Edits to a minibinder against sigma-70 region 4

The target was sigma-70, region 4, from Saccharopolyspora.

Target sequence: MVGTVTTYRVEVERGKKYWTVYVPAVDRWTQARKVSEIGEMAQDLIECMLDVPAAEIELDIHIDLPAEVQERLDRAEALRAEAAQAQGKAAEELRGAAATLHDIGLSMREIGQVLGVSYQRAHQLVSGGRQAA

Starting binder, 85 residues: MSLEKYYSKLTKEELEAFLEYRDTFEKILEFAKEKGVEIESVSDLLLFLKKIAKENPIAKELRKAIYENPNVMRAFDKILEGMNQ

Predicted complex (target, then binder):
Amino acid sequence: MVGTVTTYRVEVERGKKYWTVYVPAVDRWTQARKVSEIGEMAQDLIECMLDVPAAEIELDIHIDLPAEVQERLDRAEALRAEAAQAQGKAAEELRGAAATLHDIGLSMREIGQVLGVSYQRAHQLVSGGRQAA
Amino acid sequence: MSLEKYYSKLTKEELEAFLEYRDTFEKILEFAKEKGVEIESVSDLLLFLKKIAKENPIAKELRKAIYENPNVMRAFDKILEGMNQ
Repeated sequence: MVGTVTTYRVEVERGKKYWTVYVPAVDRWTQARKVSEIGEMAQDLIECMLDVPAAEIELDIHIDLPAEVQERLDRAEALRAEAAQAQGKAAEELRGAAATLHDIGLSMREIGQVLGVSYQRAHQLVSGGRQAA
Repeated sequence: MSLEKYYSKLTKEELEAFLEYRDTFEKILEFAKEKGVEIESVSDLLLFLKKIAKENPIAKELRKAIYENPNVMRAFDKILEGMNQ
């Protein structure tokens, strides 16, 4: 680990022609033409004003967005989380199906054929390969 | 180069701050032009200054002055805006 790594809050809002980038810890601002440049410009400000190397800088970037935009982003994140949970539940059900088929006497080959998965995948499902699912 | 036509957009404080660094600003812009680097904004200027600061102490000092004094940053922003219209 390099020296002490400090996390700096970065407050960003849209100005007339550029993003206004403020770093409270140094009480100074810079600007960025593109969102992709915000991190580099904030780091440059901190490096210059505090004379610290880039390796000791982490950024906690907060962009001031219109409420509607933030709400849409929050909903998209929630939907992605729901999709991940649904995929996890589907994998759990498939493991249960494989386990049931195994309990009633099907071979791993037969389980793979019934479930439409490879022999190796059928083995993972029956043996409780939770990390693979 | 004559930058006086842009001074009307500056407050008194911005103009005073700009004049302290005018010669340096002009030299840096000429150097950027020689290197084929377009500087249309203060962020362009700051990134260029960062790039050459290791080998150019004047660039290091100007970069710090822009960050330390909001009047310098605002003046350079307004001057560059005028030059690129």

All structures and effects described here came from computation, and none was measured in an experiment.

1. The first mutant combined L47E and E81Q, and its modelled interaction was far weaker than that of the starting design, which remained the incumbent. Binder L47, in helix 3, had rested against target E40 and M41, while binder E81, in helix 5, had formed a salt bridge with target K17. The mutant could not be placed reliably on the target, so its new contacts were unknown. A glutamate beside target E40 would be expected to repel it, and a neutral glutamine cannot keep a salt bridge. Either edit could have contributed.

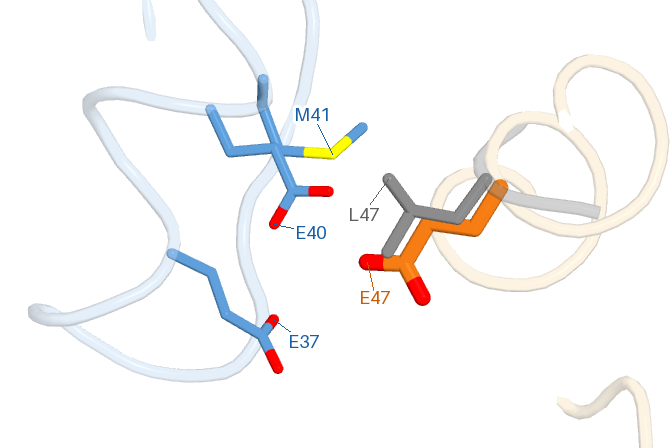
L47E is shown with target E37, E40 and M41, with the old side chain in gray, the new one in orange and the target's residues in blue. Only one of the repeated predictions is pictured each time, with dashes for its possible hydrogen bonds; only those that persist from model to model count as bonds in the text.

2. E68L and D77A together strengthened the modelled interaction, and this mutant became the incumbent. Binder position 68, in helix 4, lay against target M49 before and after, but leucine offered that methionine a nonpolar partner in place of a charged one. In helix 5, binder D77 had touched target Y18 and hydrogen-bonded to it, whereas A77 only grazed target Q31. Binder S43 also lost its contact with Q31. The better match to M49 was a plausible source of the gain, although the edits were not tested apart.

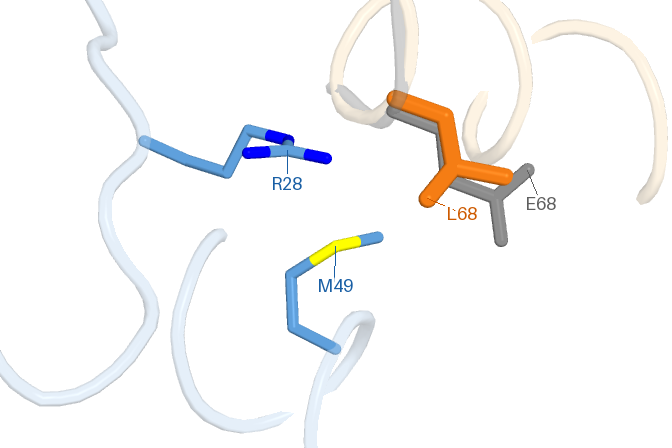
E68L is shown with target R28 and M49.

3. With E40N and L46K, the modelled interaction weakened sharply. Binder E40, in the loop before helix 3, had made only marginal contact with target R33, and binder L46 had leaned on target M41. No dependable binding geometry emerged for the mutant. Lysine brought a charge to a nonpolar contact, which made L46K the likelier cause, but the loss of an acid near R33 might also have mattered.

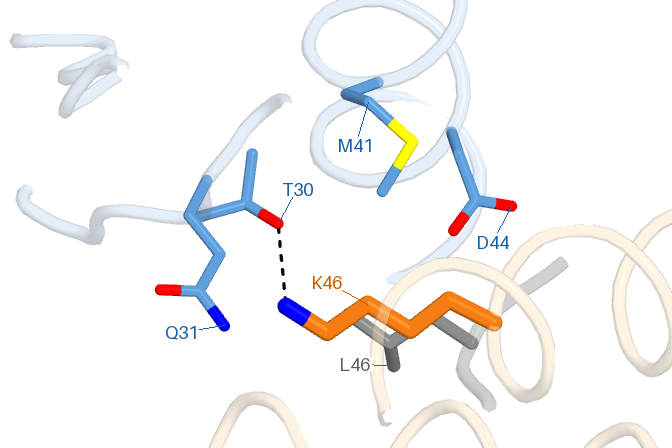
L46K is shown with target T30, Q31, M41 and D44.

4. The next mutant carried M73L and F76I, both in helix 5. Its modelled interaction was stronger, and it replaced the incumbent. Binder M73 had lain against W29 and T30 on a target strand, and L73 lay against W29 and Q31. Position 76 had no consistent target contact with either side chain. Elsewhere, binder K50 gained a salt bridge with target D44, binder L68 a backbone hydrogen bond to target R28, and binder P70 a contact with target W29, while binder K64 drew away from target C48. These scattered changes suggested that the binder had settled slightly differently along the strand, an effect that could not be assigned to one edit.

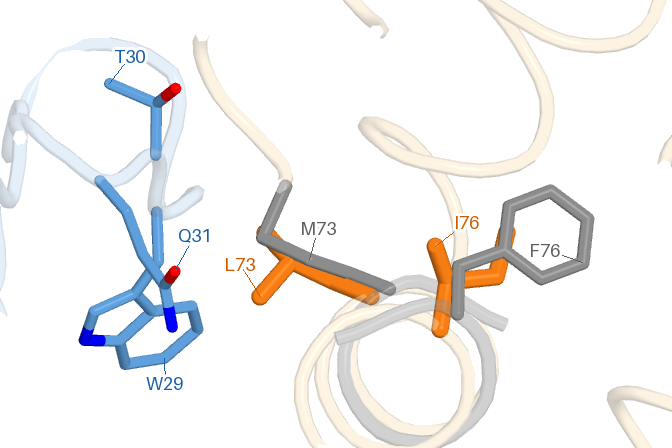
M73L and F76I are shown with target W29, T30 and Q31.

5. L47V paired with L73A gave a much weaker modelled interaction. The two binder leucines had covered separate patches, L47 on target E40 and M41 and L73 on target W29 and Q31. The mutant's position on the target was too uncertain to read contacts from. Both replacements were shorter, so they may have failed to reach those surfaces even though they remained nonpolar.

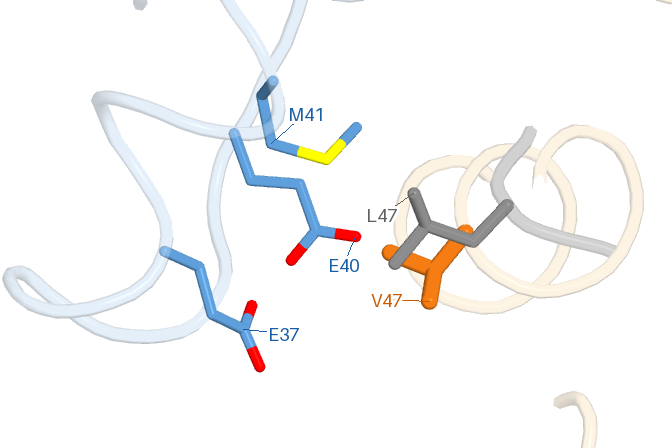
L47V is shown with target E37, E40 and M41.

6. When N56M was combined with L68E, the modelled interaction got weaker. Binder position 56, in a loop, made no lasting contact with the target as either residue. The restored E68 kept both the backbone hydrogen bond to target R28 and the contact with target M49. Binder K64 returned to target C48, but binder L73 lost target W29. Together with mutant 2, this suggested that a nonpolar side chain suited M49 better than an acid, though an indirect effect of N56M remained possible.

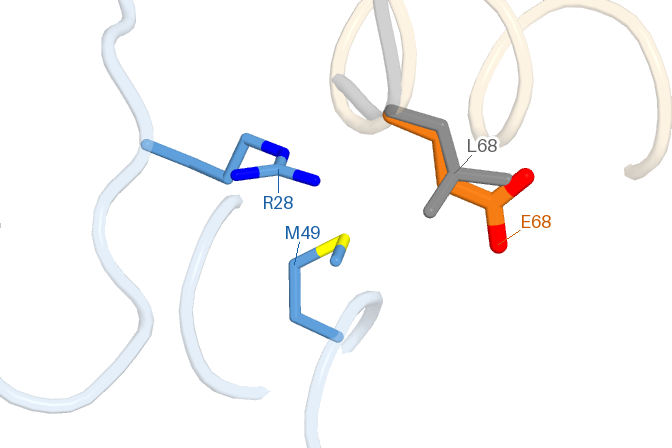
L68E is shown with target R28 and M49.

7. K64R and L68F, both in helix 4, left the modelled interaction about the same, and the incumbent was kept. Binder R64 rested on target C48, which K64 had only brushed. Binder F68 preserved the backbone bond to target R28 and the contact with target M49. Binder P70 gained a contact with R28, while binder Y67 lost its own with M49. Position 68 appeared to have room for an aromatic ring, but the bulkier pair seemed to trade contacts without net benefit.

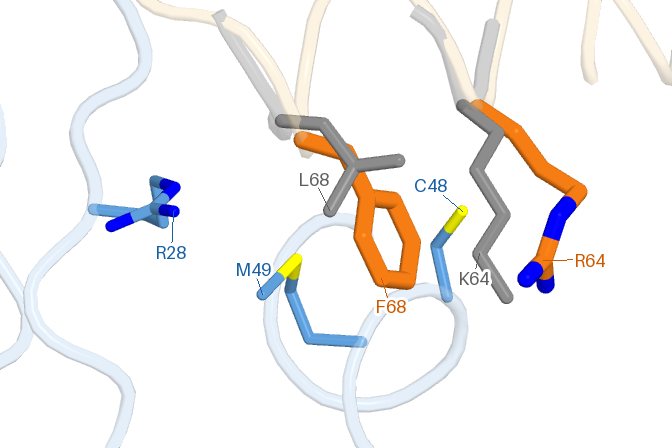
L68F and K64R are shown with target R28, C48 and M49.

8. A large drop in the modelled interaction followed L46H and Y67R. Binder Y67, in helix 4, had bridged a strand and a helix of the target. It packed against T30, D44, L45, C48 and M49, hydrogen-bonded to D44, and made a backbone hydrogen bond to R28. The mutant yielded no trustworthy complex. Arginine might in principle pair with target D44, but it would be a poor substitute for a ring among those largely nonpolar neighbours. Histidine also made binder position 46 more polar beside target M41, so the cause could have been shared.

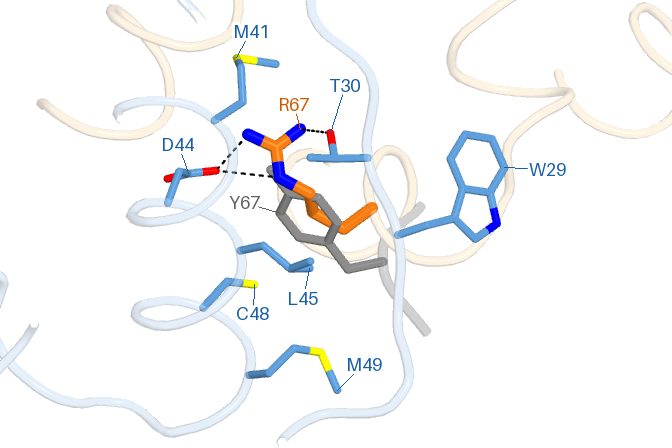
Y67R is shown with target W29, T30, M41, D44, L45, C48 and M49.

9. The mutant with S41P and L47M had a weaker modelled interaction than the incumbent. In the binder's loop, P41 kept the serine's contact with target R33 and added target Y18. Binder M47 retained target E40 and M41 and extended to target D44. Binder K64 regained target C48, and binder L73 lost target Q31. The mostly added contacts did not explain the decline. Proline may have constrained the loop unfavorably, and methionine offered no charge to complement the target's nearby acids.

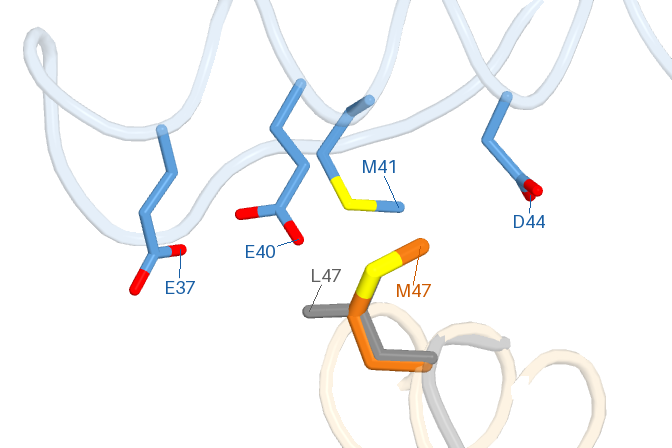
L47M is shown with target E37, E40, M41 and D44.

10. K64A and Y67L made the modelled interaction far weaker, leaving no reliable placement for the binder. Binder K64 had scarcely reached target C48, whereas binder Y67 had been deeply engaged, so the tyrosine was the more probable loss. Leucine could supply nonpolar surface near target L45 and M49, but it lacked the flat ring and had no hydroxyl to offer target D44.

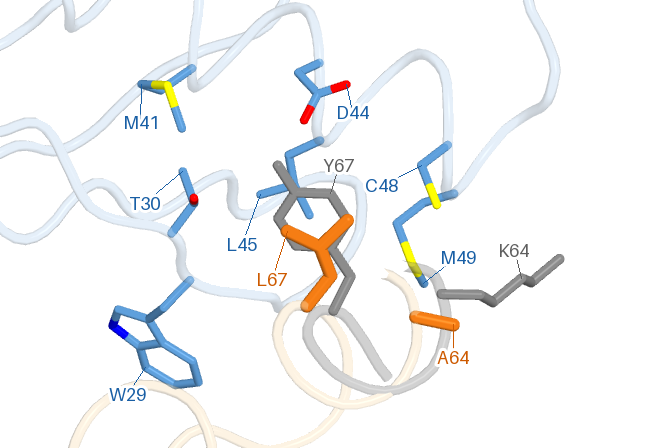
Y67L and K64A are shown with target W29, T30, M41, D44, L45, C48 and M49.

11. Combining R63Q with L68M also weakened the modelled interaction greatly. Binder R63, in helix 4, had formed a salt bridge with target D44 and lain against target C48, and binder L68 had contacted target R28 and M49. The mutant's contacts could not be established. Methionine preserved the nonpolar character of position 68, while glutamine removed a positive charge facing an acidic helix, which pointed toward R63Q as the more damaging edit.

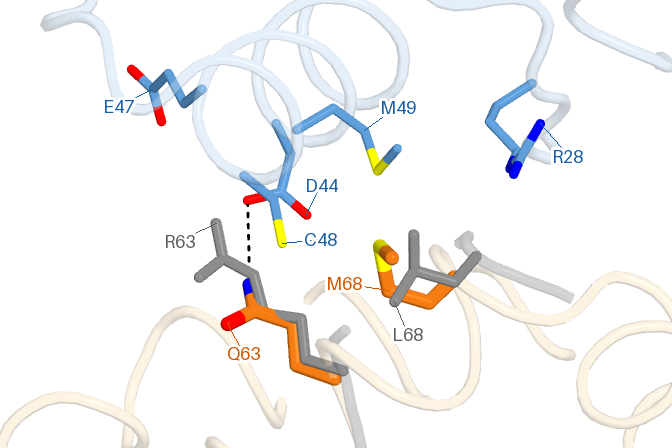
L68M and R63Q are shown with target R28, D44, E47, C48 and M49.

12. For V42W with Y67W, the modelled interaction was much weaker. Binder V42, in helix 3, had sat against target Q31, and binder Y67 between the target's strand and helix. No convincing bound arrangement was found. Both edits added bulk that may not have fitted. Tryptophan kept position 67 aromatic, but its different shape and hydrogen-bonding geometry might not have reproduced the tyrosine's link to target D44.

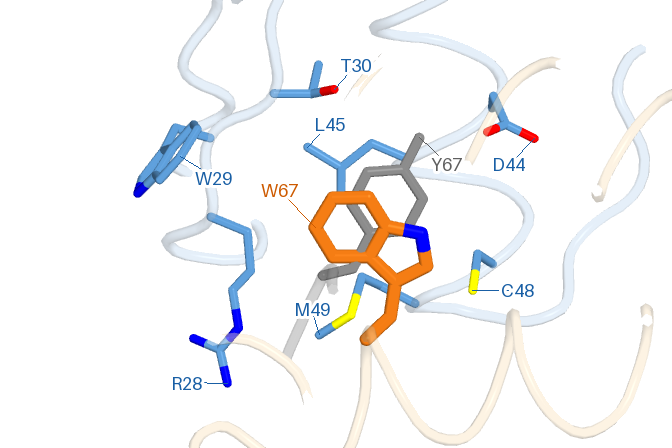
Y67W is shown with target R28, W29, T30, D44, L45, C48 and M49.

13. T24A and L47K produced a stronger modelled interaction, and the mutant took over as incumbent. Binder position 24, in helix 2, had no steady contact with the target before or after. Binder K47 kept the leucine's packing against target E40 and M41, reached target E37, and formed salt bridges with both glutamates. Binder K64 also came back onto target C48. Lysine's hydrocarbon stem could evidently cover the methionine while its amine met the acids, a combination that glutamate, valine and methionine had all lacked. L47K was therefore the likely source of the gain, although it was not isolated.

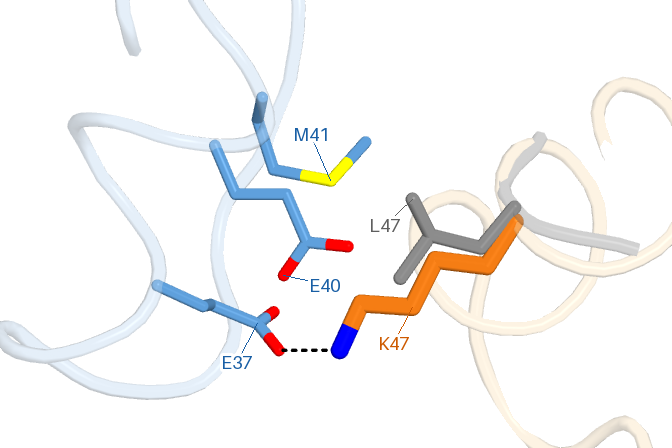
L47K is shown with target E37, E40 and M41.

14. The modelled interaction fell steeply with E40K and Y67R. In the incumbent, binder E40 now formed a salt bridge with target R33, which a lysine would be expected to repel. Arginine again replaced the binder tyrosine that had rested on target L45, C48 and M49. The mutant had no credible placement. Y67R had now accompanied a large loss with different partners, though each partner could have been harmful too.

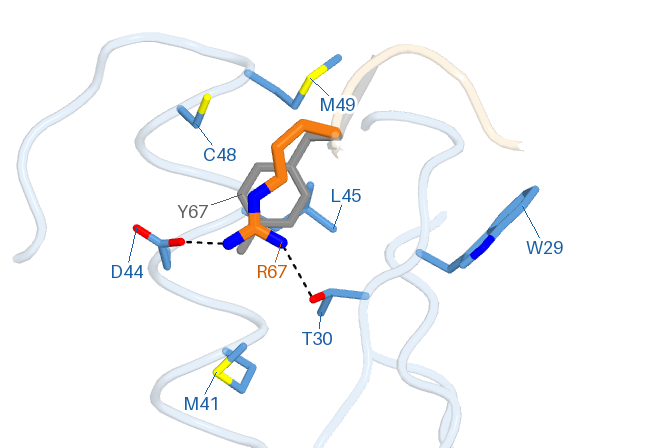
Y67R is shown with target W29, T30, M41, D44, L45, C48 and M49.

15. D44R and L68M brought no appreciable change in the modelled interaction, so the incumbent stayed. Binder D44, in helix 3, had formed a salt bridge with target R33, and R44 put a like charge near that residue. Binder M68 kept the leucine's contacts with target R28 and M49. Binder S41 lost a contact with target Y18, as did binder K64 with target C48. The contacts did not explain why this cost so little, but the bridge from binder D44 appeared dispensable. The tolerance of M68 here also supported R63Q as the main problem in mutant 11.

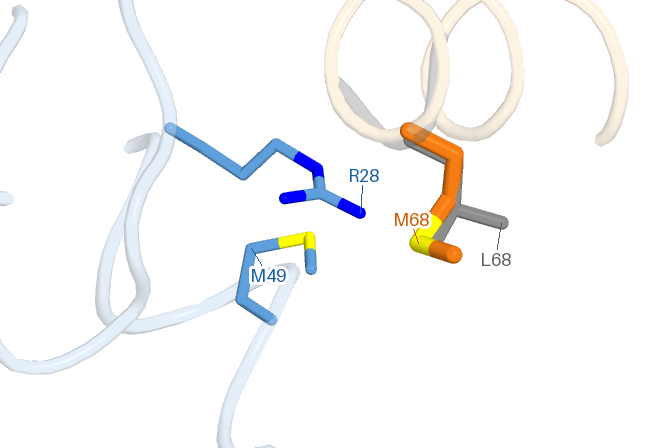
L68M is shown with target R28 and M49.

16. Y67I together with E81Y left the modelled interaction far weaker and the binder's position unresolved. Binder E81 had still touched target K17, though no longer through a salt bridge. Isoleucine removed the ring and hydroxyl that binder Y67 had presented around target D44, L45 and M49. Every replacement of this tyrosine had coincided with a large loss, which implicated it strongly even though none was made alone.

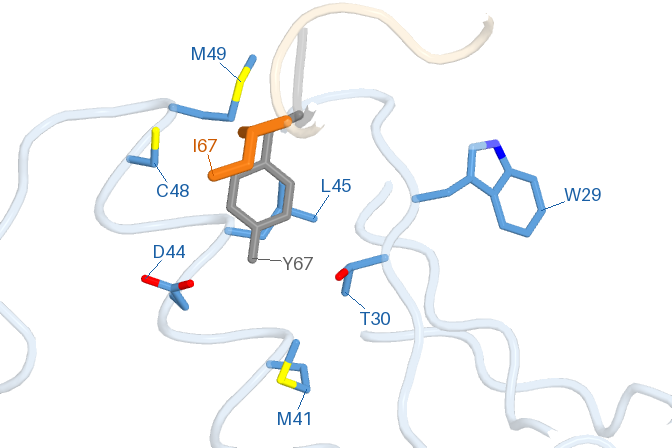
Y67I is shown with target W29, T30, M41, D44, L45, C48 and M49.

17. K47L and L49A, both in helix 3, weakened the modelled interaction by a wide margin. Binder L47 still packed against target E40 and M41, but the contact with target E37 and the salt bridges to E37 and E40 were gone. Binder position 49 had no regular target contact as leucine or alanine. The result fitted a preference for lysine at 47. However, earlier incumbents had carried L47, so L49A may have added to the loss, perhaps by loosening the binder's own packing.

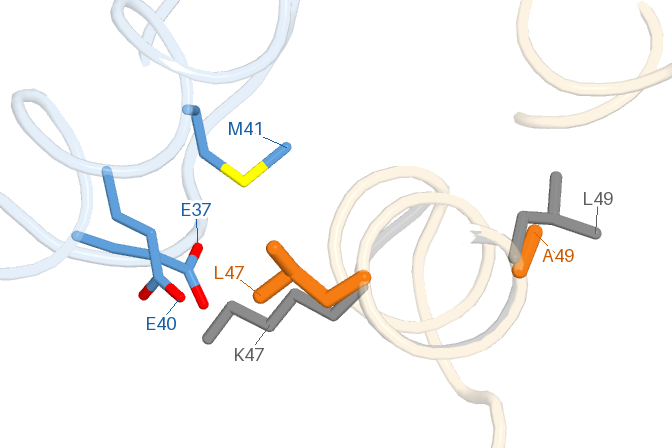
K47L and L49A are shown with target E37, E40 and M41.

The best design overall was mutant 13, which carried T24A, L47K, E68L, M73L, F76I and D77A. Its modelled interaction was far stronger than that of the starting design, and its interface was predicted with confidence.

Final binder: MSLEKYYSKLTKEELEAFLEYRDAFEKILEFAKEKGVEIESVSDLLKFLKKIAKENPIAKELRKAIYLNPNVLRAIAKILEGMNQ

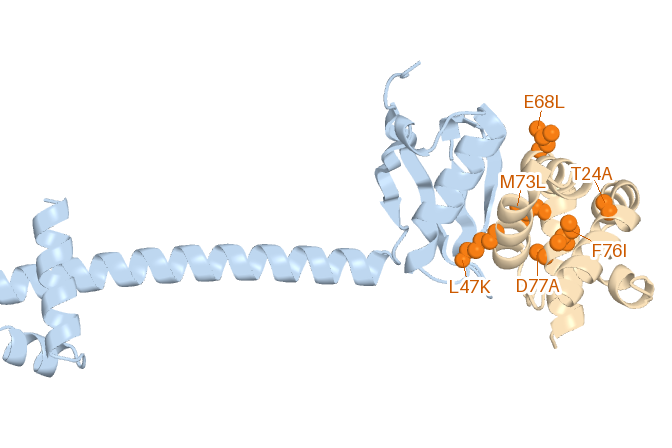
The whole final complex is shown with the target in pale blue, the binder in pale orange and the side chains that differ from the start as orange spheres.

The predictions favored a nonpolar centre bordered by positive charge, with the caveat that every edit was tested as part of a pair. At the centre, binder position 67 called for tyrosine, packed against target T30, L45, C48 and M49 and hydrogen-bonded to target D44. Around it, the favored residues were leucine at binder 46 against target M41, leucine at binder 73 against target W29 and Q31, and a nonpolar side chain at binder 68 against target M49, where leucine, methionine and phenylalanine all appeared acceptable. The target's acidic helix was best met by long, basic binder side chains: K47 for E37 and E40, K50 for D44 and E47, and R63 for D44, although K50 was never varied.

The predictions argued against replacing binder Y67, removing the charge at 63, placing an acid at 47 or 68, making 46 polar, or shortening 47 and 73. Bulk at binder 42 and truncation of binder L49 were also suspect. Binder D44 and D77 appeared more expendable, since their polar contacts with target R33 and Y18 were given up in mutants with no net loss in the modelled interaction.